Nanobody design against a DUF2188 domain-containing protein

The target is a DUF2188 domain-containing protein from Luteibacter anthropi.

Target sequence: MSPIFIFYPEINGRSWRVLVSGGKKTEFAKEGQAVAFAMSSAETLKRRGRAVKVFKESLAGHWVQLPIPVSSTQLPLGG

Starting nanobody, numbered sequentially along the chain: QVQLVESGGGLVQAGGSLRLSCAASGLTLSNSRMGWFRQAPGKEREFVAAINRLGNTLYADSVKGRFTISRDNSKNTQYLQMNSLKPEDTAVYYCAAISPGLYGTIDRFEYWGQGTQVTVSS

The predicted pose of the binder on its target:
């Protein structure tokens, strides 16, 4: 599983940081921009056959897993 | 310059335990986000665990309830306690750090150790 992390801004900073597996270093002024980039990156990894999850830090510092939009209407069968 | 050095790997029987250490120099772990990744032969590197600056943890589903990430700020070291080990946990384990970058001289977003081998025999 390849994680994508969206980090809450540093105490003295205003930038949201996104870390994509493989070391891409990107910063955004707004949370929505960081989330959009993370989702675009997740779709790219999924097309390459990677299992991917997106995690965002909240204001309170806990991890929130963000759902990645599916391109299919069929869920995998159980088992 | 930043260095992360893993230690504590080895050979262990299934059901056993190991504690991995990651000693850091050139950055302060209390201000950093830390993590563990692993890579088995012929597989891609996969996420194991992370701990952020506030001490909140995140685990891969495959290790949740068995592994515990922690850090000791006085030793500038993070740990991965691995319990109930399975043969599927056999891999090279890598320590990772994400520098804050705001006031530091460190320009890199992420740093990696060289890895420590964990082998779990059945």
């Amino acid at each position: 599983m390849s994680p994508i992390f969206i980090f809450y801004p540093e105490i003295n900073g205003r930038s949201w940081r996104v870390l994509v597996s493989g070391g891409k270093k990107t910063e955004f002024a707004k949370e929505g921009q960081a989330v959009a980039f993370a989702m675009s990156s997740a779709e790219t990894l999924k097309r390459r056959g990677r299992a991917v999850k997106v995690f965002k830090e909240s204001l309170a510092g806990h991890w929130v897993q963000l759902p990645i939009p599916v391109s299919s209407t069929q869920l995998p069968l159980g088992g | 310059q930043v260095q992360l050095v893993e230690s504590g790997g080895g050979l262990v029987q299934a059901g056993g335990s190991l504690r991995l250490s990651c000693a850091a120099s050139g950055l302060t772990l209390s201000n950093s986000r830390m993590g563990w990744f692993r890579q088995a032969p012929g597989k891609e590197r996969e996420f194991v665990a992370a701990i952020n600056r506030l001490g909140n943890t995140l685990y891969a589903d495959s290790v949740k309830g068995r592994f515990t990430i922690s850090r000791d700020n006085s030793k500038n070291t993070q740990y991965l306690q691995m319990n109930s080990l399975k043969p599927e946990d056999t891999a090279v384990y890598y320590c990772a750090a994400i520098s804050p970058g705001l006031y530091g001289t460190i320009d890199r977003f992420e740093y990696w150790g060289q890895g420590t081998q964990v082998t779990v025999s059945s």

All structures and outcomes here come from computed predictions, and none has been measured.

Step 1. L58A + F109H makes predicted binding far weaker than that of the starting design, which stays the running best. In the starting binder, L58 in CDR2 rests on the target's F55 and W63, while F109 in CDR3 lies against target F7, R17, L19 and K25. Alanine is much shorter than leucine and histidine more polar than phenylalanine, so both sites probably lose hydrophobic packing. The variant has no reliable pose to show which matters more.

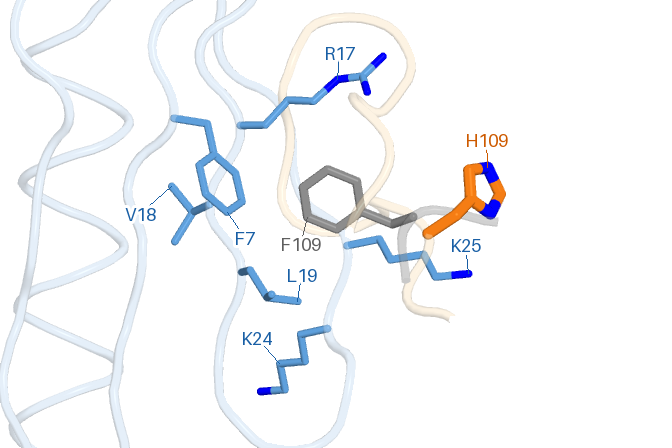
F109H near target F7, R17, L19 and K25, with the variant laid onto the earlier pose; in close-ups the old side chain is gray, the new one orange and target residues blue. In every panel, a dashed line is a polar contact in that particular model; the text goes by what most predictions agree on, which may be fewer bonds.

Step 2. With L54F + F109Y + E110Q, the modelled interaction gets weaker, and the start is kept. The binder shifts on the target. F54 in CDR2 reaches target G61, which leucine only grazed, but Y109 retains just L19 of its former partners. Q110 in CDR3 loses glutamate's faint contact with target L19, G22 and G23. Reduced CDR3 packing may outweigh the CDR2 gain.

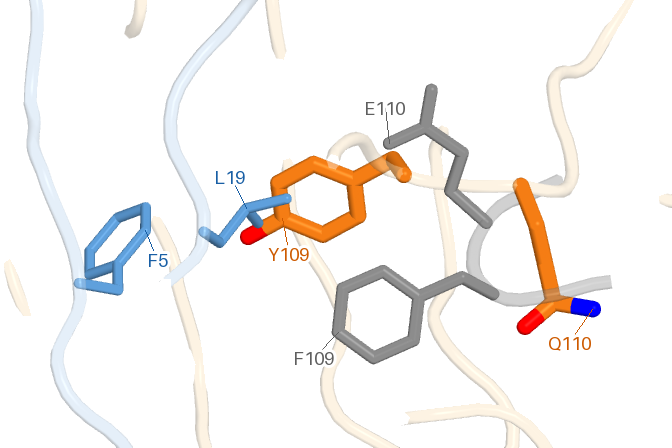
F109Y + E110Q with target F5 and L19, the old binder laid onto the new pose.

Step 3. R53K + N56D, both in CDR2, weakens predicted binding and is dropped. Lysine preserves the salt bridge to target E10. N56 hydrogen-bonds to the backbone of target G61 and touches G61 and H62; D56 instead lies against H62 and W63, bonding to the W63 backbone. Aspartate lacks asparagine's amide donor, which may explain the changed partner. Binder F109 also loses target F7.

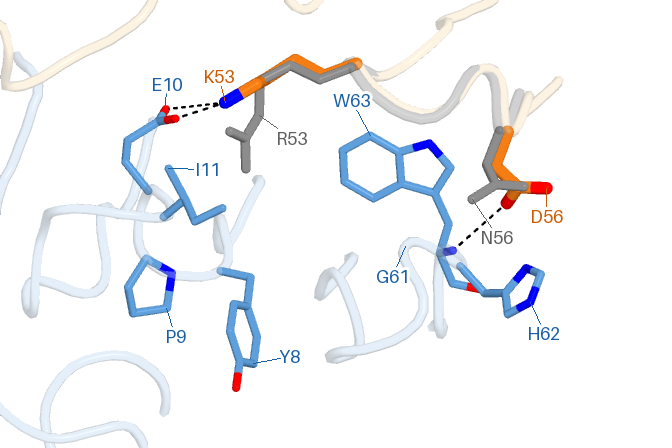
N56D + R53K with target E10, G61, H62 and W63.

Step 4. L58Y + F109I leaves the modelled interaction much weaker, so the start remains the running best. No dependable pose emerges. Tyrosine may be too bulky for leucine's place against target F55 and W63, while isoleucine, though hydrophobic, lacks the broad ring that F109 lays across the target's strands.

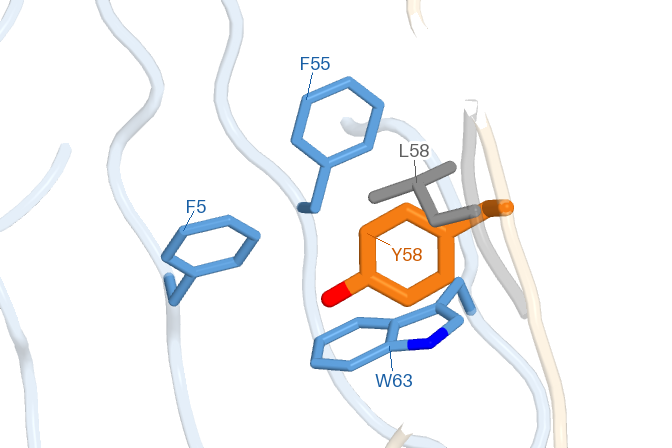
L58Y beside target F5, F55 and W63, with the variant laid onto the earlier pose.

Step 5. With L54F + S99D + Y103V, predicted binding is stronger, and this becomes the running best. S99 in CDR3 only brushed target R17, whereas D99 forms salt bridges with R17 and K25 and packs against F7. That charge pairing is a plausible source of the gain, despite the nearby negative charge of target E10, though it is not tested alone. F54 again meets target G61, and binder I98 extends its packing to target F5. The design improves even though V103 gives up tyrosine's contact with target N12, binder R53 loses its bridge to E10, and F109 leaves F7.

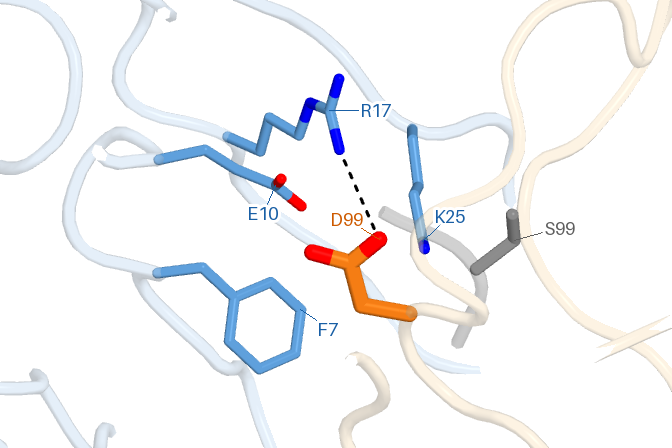
S99D with target F7, E10, R17 and K25, the old binder laid onto the new pose.

Step 6. F54I + I98A makes the modelled interaction far weaker than in the step 5 design, which is retained. F54 touches only target G61, but I98 in CDR3 covers a hydrophobic patch of target F5, F7 and L19. Alanine would leave much of that patch uncovered, making it the likelier cause, although the variant cannot be placed with confidence.

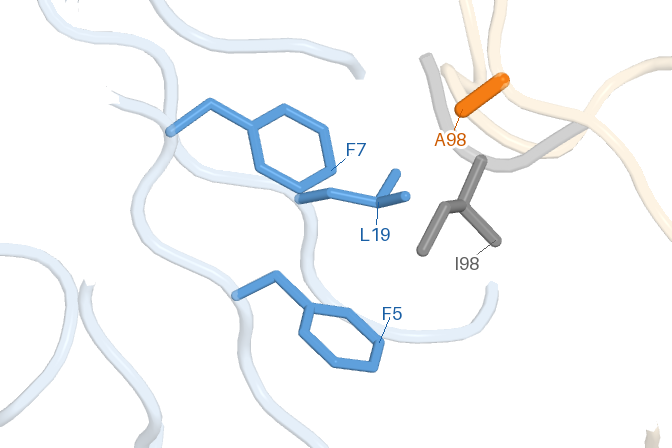
I98A with target F5, F7 and L19.

Step 7. Predicted binding is much weaker with L58V + D99V + D107L, and the running best stands. V58 still touches target F55 and W63, but V99 has no lasting contact: the salt bridges to target R17 and K25 are gone, as is the packing on F7. Position 107 in CDR3 has no stable partner before or after. The losses spread, with binder I98 leaving target F5, framework F37 leaving P3, and framework F47 losing its backbone hydrogen bond to M1. The result fits an important role for the charge at 99, without isolating it.

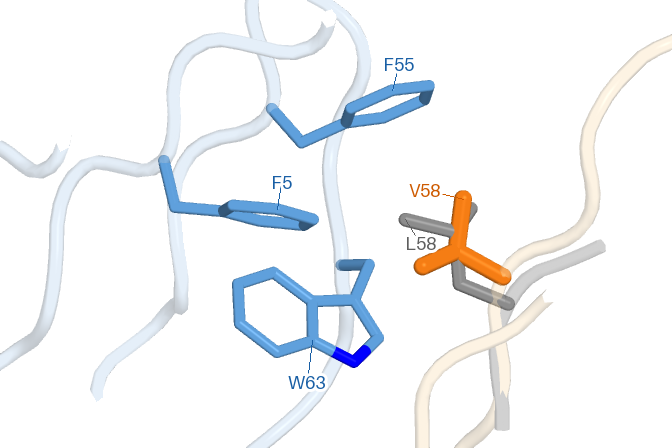
L58V with target F5, F55 and W63.

Step 8. L58N + F109I greatly weakens the modelled interaction and is not kept. There is no trustworthy pose. By now F109 packs only against target K25, so it seems to have less to lose than before. Suspicion falls more on asparagine, a polar amide placed where leucine meets the aromatic rings of target F55 and W63.

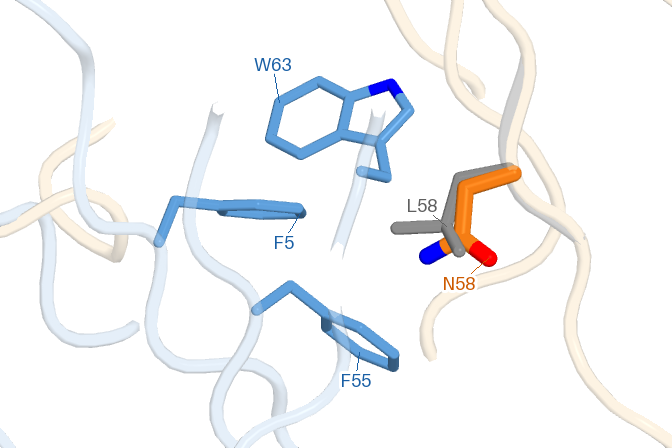
L58N beside target F5, F55 and W63, with the variant laid onto the earlier pose.

Step 9. With F54I + I106P, the modelled interaction gets stronger, giving a new running best. I54 sits on target G61 just as phenylalanine did, and position 106 in CDR3 makes no consistent contact as either residue, so these contacts do not explain the gain. Elsewhere, binder E110 acquires a hydrogen bond to the backbone of target G22; proline may help by restricting the loop's shape. Because I54 is tolerated here, I98A looks all the more responsible for the step 6 result.

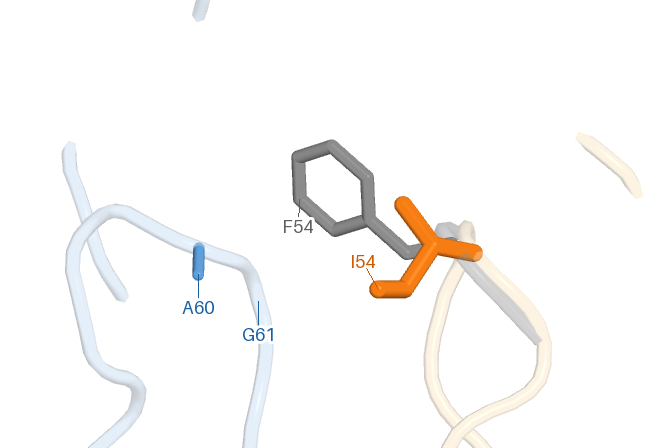
F54I with target A60 and G61.

Step 10. R33H + L58H + E110I gives far weaker predicted binding, and the step 9 design is kept. R33 in CDR1 forms a salt bridge with target E57, hydrogen-bonds to the Y8 backbone and packs against F7, though it lies near the like-charged R17. Histidine is shorter and mostly neutral, so is unlikely to do the same. H58 brings polarity to target F55 and W63, and the I110 side chain cannot hydrogen-bond to target G22. With no credible pose, any of these could be responsible.

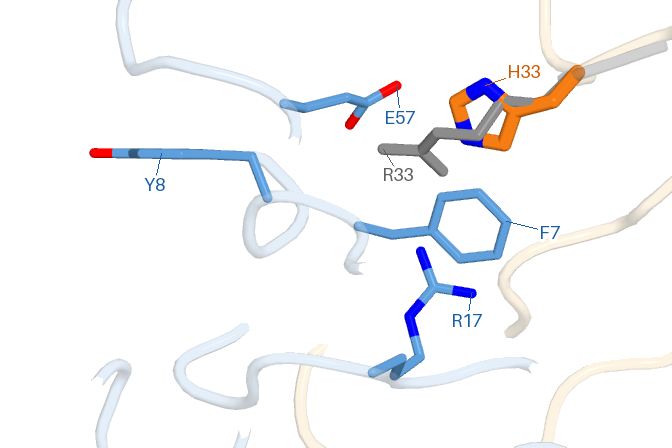
R33H near target F7, Y8, R17 and E57, with the variant laid onto the earlier pose.

Step 11. The modelled interaction is much weaker after A50P + N56Y, both in CDR2, and neither is carried forward. A50 only skims target F5, but proline there could distort the binder's own strand. In the running best, N56 packs against and hydrogen-bonds to target H62, while its backbone bonds to W63. A large tyrosine might disturb that close fit. The pose is too uncertain to check either idea.

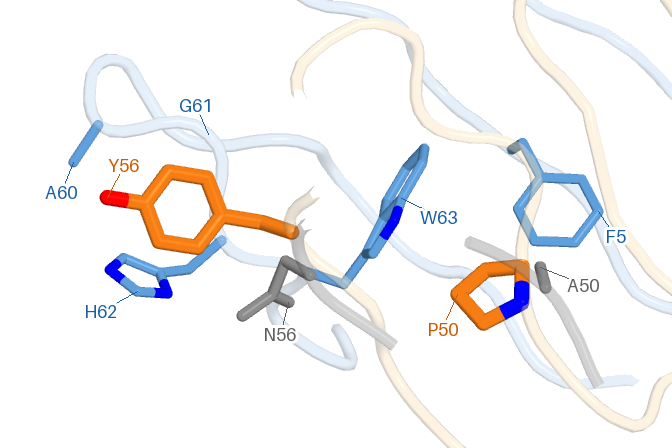
N56Y + A50P with target F5, G61, H62 and W63.

Step 12. N52S + I98V sharply weakens predicted binding, leaving the running best unchanged and yielding no reliable pose. N52 in CDR2 hydrogen-bonds to target E57 and the G61 backbone while resting on W63. Serine is probably too short to span those partners. Valine likewise offers target F5, F7 and L19 one carbon less than isoleucine.

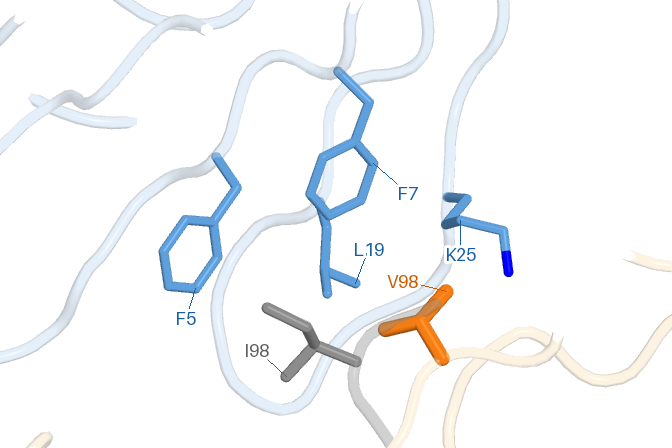
I98V near target F5, F7 and L19, with the variant laid onto the earlier pose.

Step 13. With R33G + N56I + D99E, predicted binding is far weaker, and the variant is set aside. Glycine removes the side chain that pairs with target E57, and isoleucine lacks the amide that can bond to target H62. Glutamate keeps the charge facing target R17 and K25 but adds length. No pose is well supported, and with such drastic companions the result says little about E99 itself.

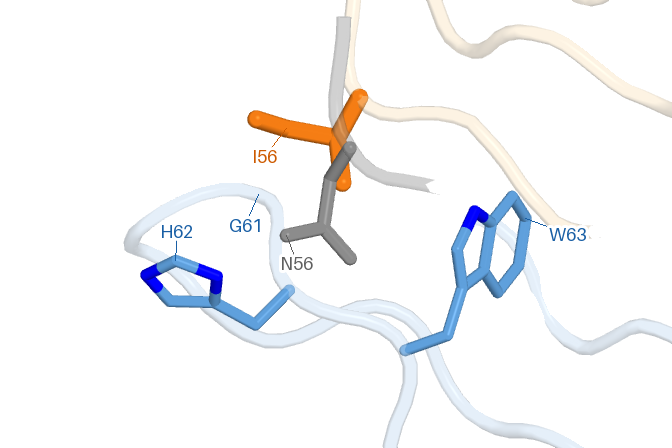
N56I with target G61, H62 and W63.

Step 14. L58G + I98V + D99N makes the modelled interaction much weaker, so the running best holds. Glycine leaves no side chain for target F55 and W63, valine trims the cover over F5, F7 and L19, and asparagine keeps aspartate's shape without the charge that suits R17 and K25. These losses may add up, but the complex is not predicted firmly enough to tell.

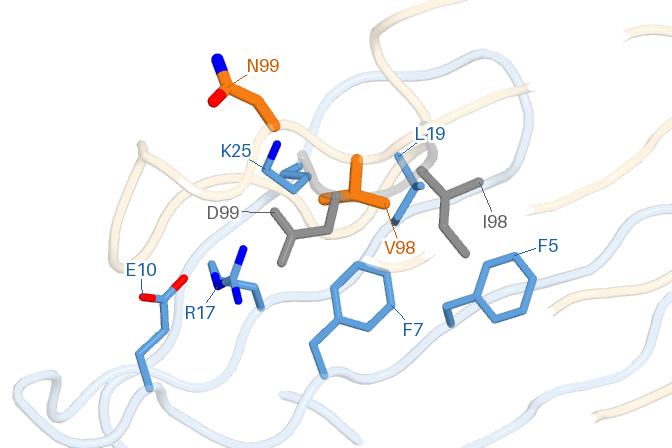
D99N + I98V near target F5, F7, R17, L19 and K25, with the variant laid onto the earlier pose.

Step 15. Predicted binding falls steeply with N52I + L58F + I98M, which is discarded. I52 cannot make asparagine's side-chain hydrogen bonds to target E57 and G61. F58 and M98 remain hydrophobic, but one is bulkier and the other longer and more flexible than the residue it replaces. Shape may matter at both sites, though there is no dependable pose and the polar loss at 52 could suffice.

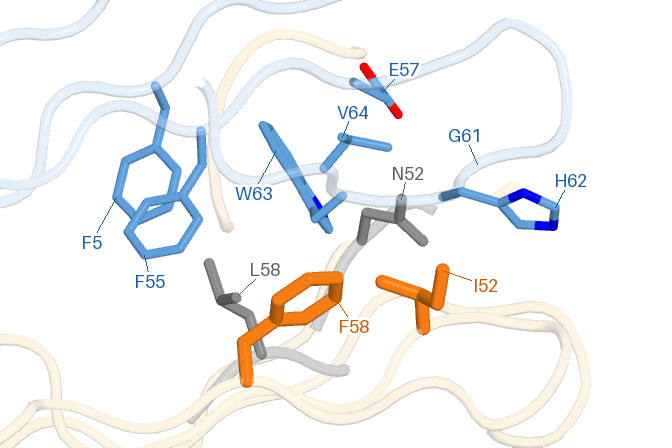
L58F + N52I with target F55, E57, G61 and W63.

Step 16. With I98V + F109W, the modelled interaction gets weaker, and the step 9 design stays ahead. W109 lies across target R17, L19 and K25, where phenylalanine had come to merely graze K25. V98, however, keeps F7 and loses F5 and L19. Binder D99 exchanges its salt bridge to target R17 for a backbone hydrogen bond and moves away from F7 and E10. The larger ring apparently does not make up for these losses, and may contribute to them. That a pose survives with V98 suggests the other replacements mattered in steps 12 and 14.

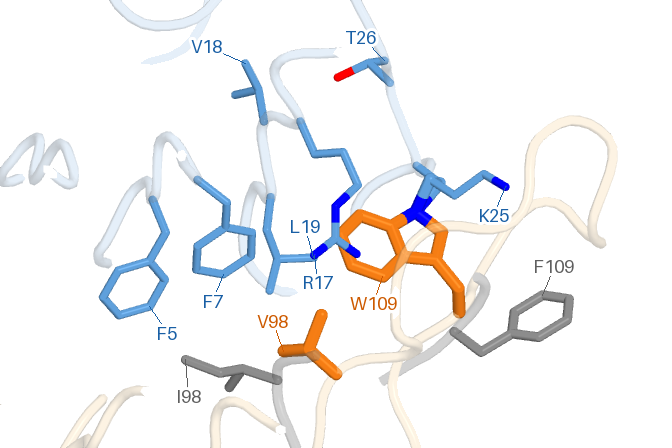
F109W + I98V with target F5, F7, R17, L19 and K25.

Step 17. L58D + I98L + D99L leaves predicted binding far weaker and is not adopted. Aspartate puts a charge against target F55 and W63, while L99 cannot form salt bridges with target R17 and K25. L98 branches differently from isoleucine and may fit target F5, F7 and L19 less well. Without a convincing pose, these effects cannot be separated.

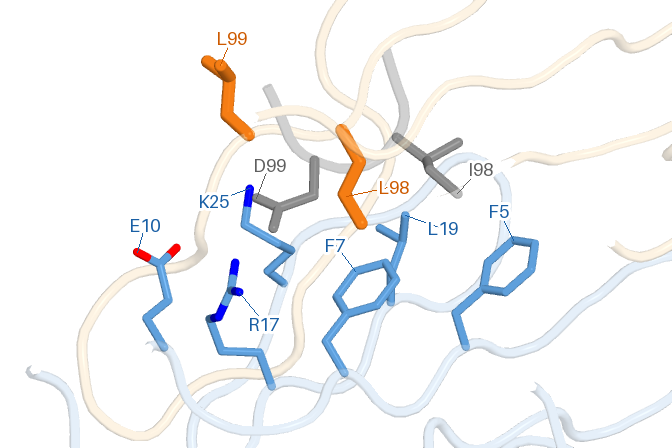
I98L + D99L near target F5, F7, R17, L19 and K25, with the variant laid onto the earlier pose.

The overall best is the step 9 design, which differs from the start by L54I + S99D + Y103V + I106P. Its predicted binding is far stronger than the start's, and its interface is modelled with confidence.

Final sequence: QVQLVESGGGLVQAGGSLRLSCAASGLTLSNSRMGWFRQAPGKEREFVAAINRIGNTLYADSVKGRFTISRDNSKNTQYLQMNSLKPEDTAVYYCAAIDPGLVGTPDRFEYWGQGTQVTVSS

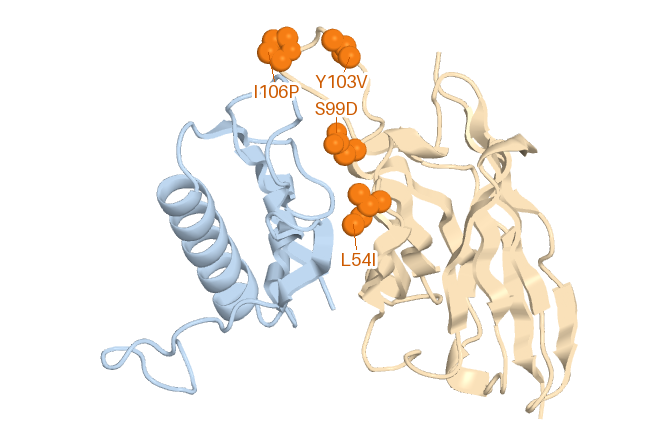
The whole final complex, with the target pale blue, the binder pale orange and side chains that differ from the start as orange spheres.

Against this target, the predictions favor well-fitted aliphatic side chains on the hydrophobic patches: binder I98 on target F5, F7 and L19, and binder L58 on target F55 and W63. Around these, they favor an aspartate at 99 facing target R17 and K25, an arginine at 33 paired with target E57, and small amides at 52 and 56 for hydrogen bonds to target E57, G61 and H62. Binder I54 rests on target G61, and E110 reaches L19 and the G22 backbone, with V103 and P106 making no steady contact. The framework also takes part and is untested by replacement: F37 and F47 cover the target's N-terminal residues, while E44 and D61 pair with target R50 and K53.

The predictions argue against changing the size or polarity of 58 and 98, neutralizing 99, or removing the polar groups at 33, 52 and 56. No replacement at 109 appears in an improved design, even when it adds contacts. Every step combines replacements, so these preferences are inferences from the overall pattern.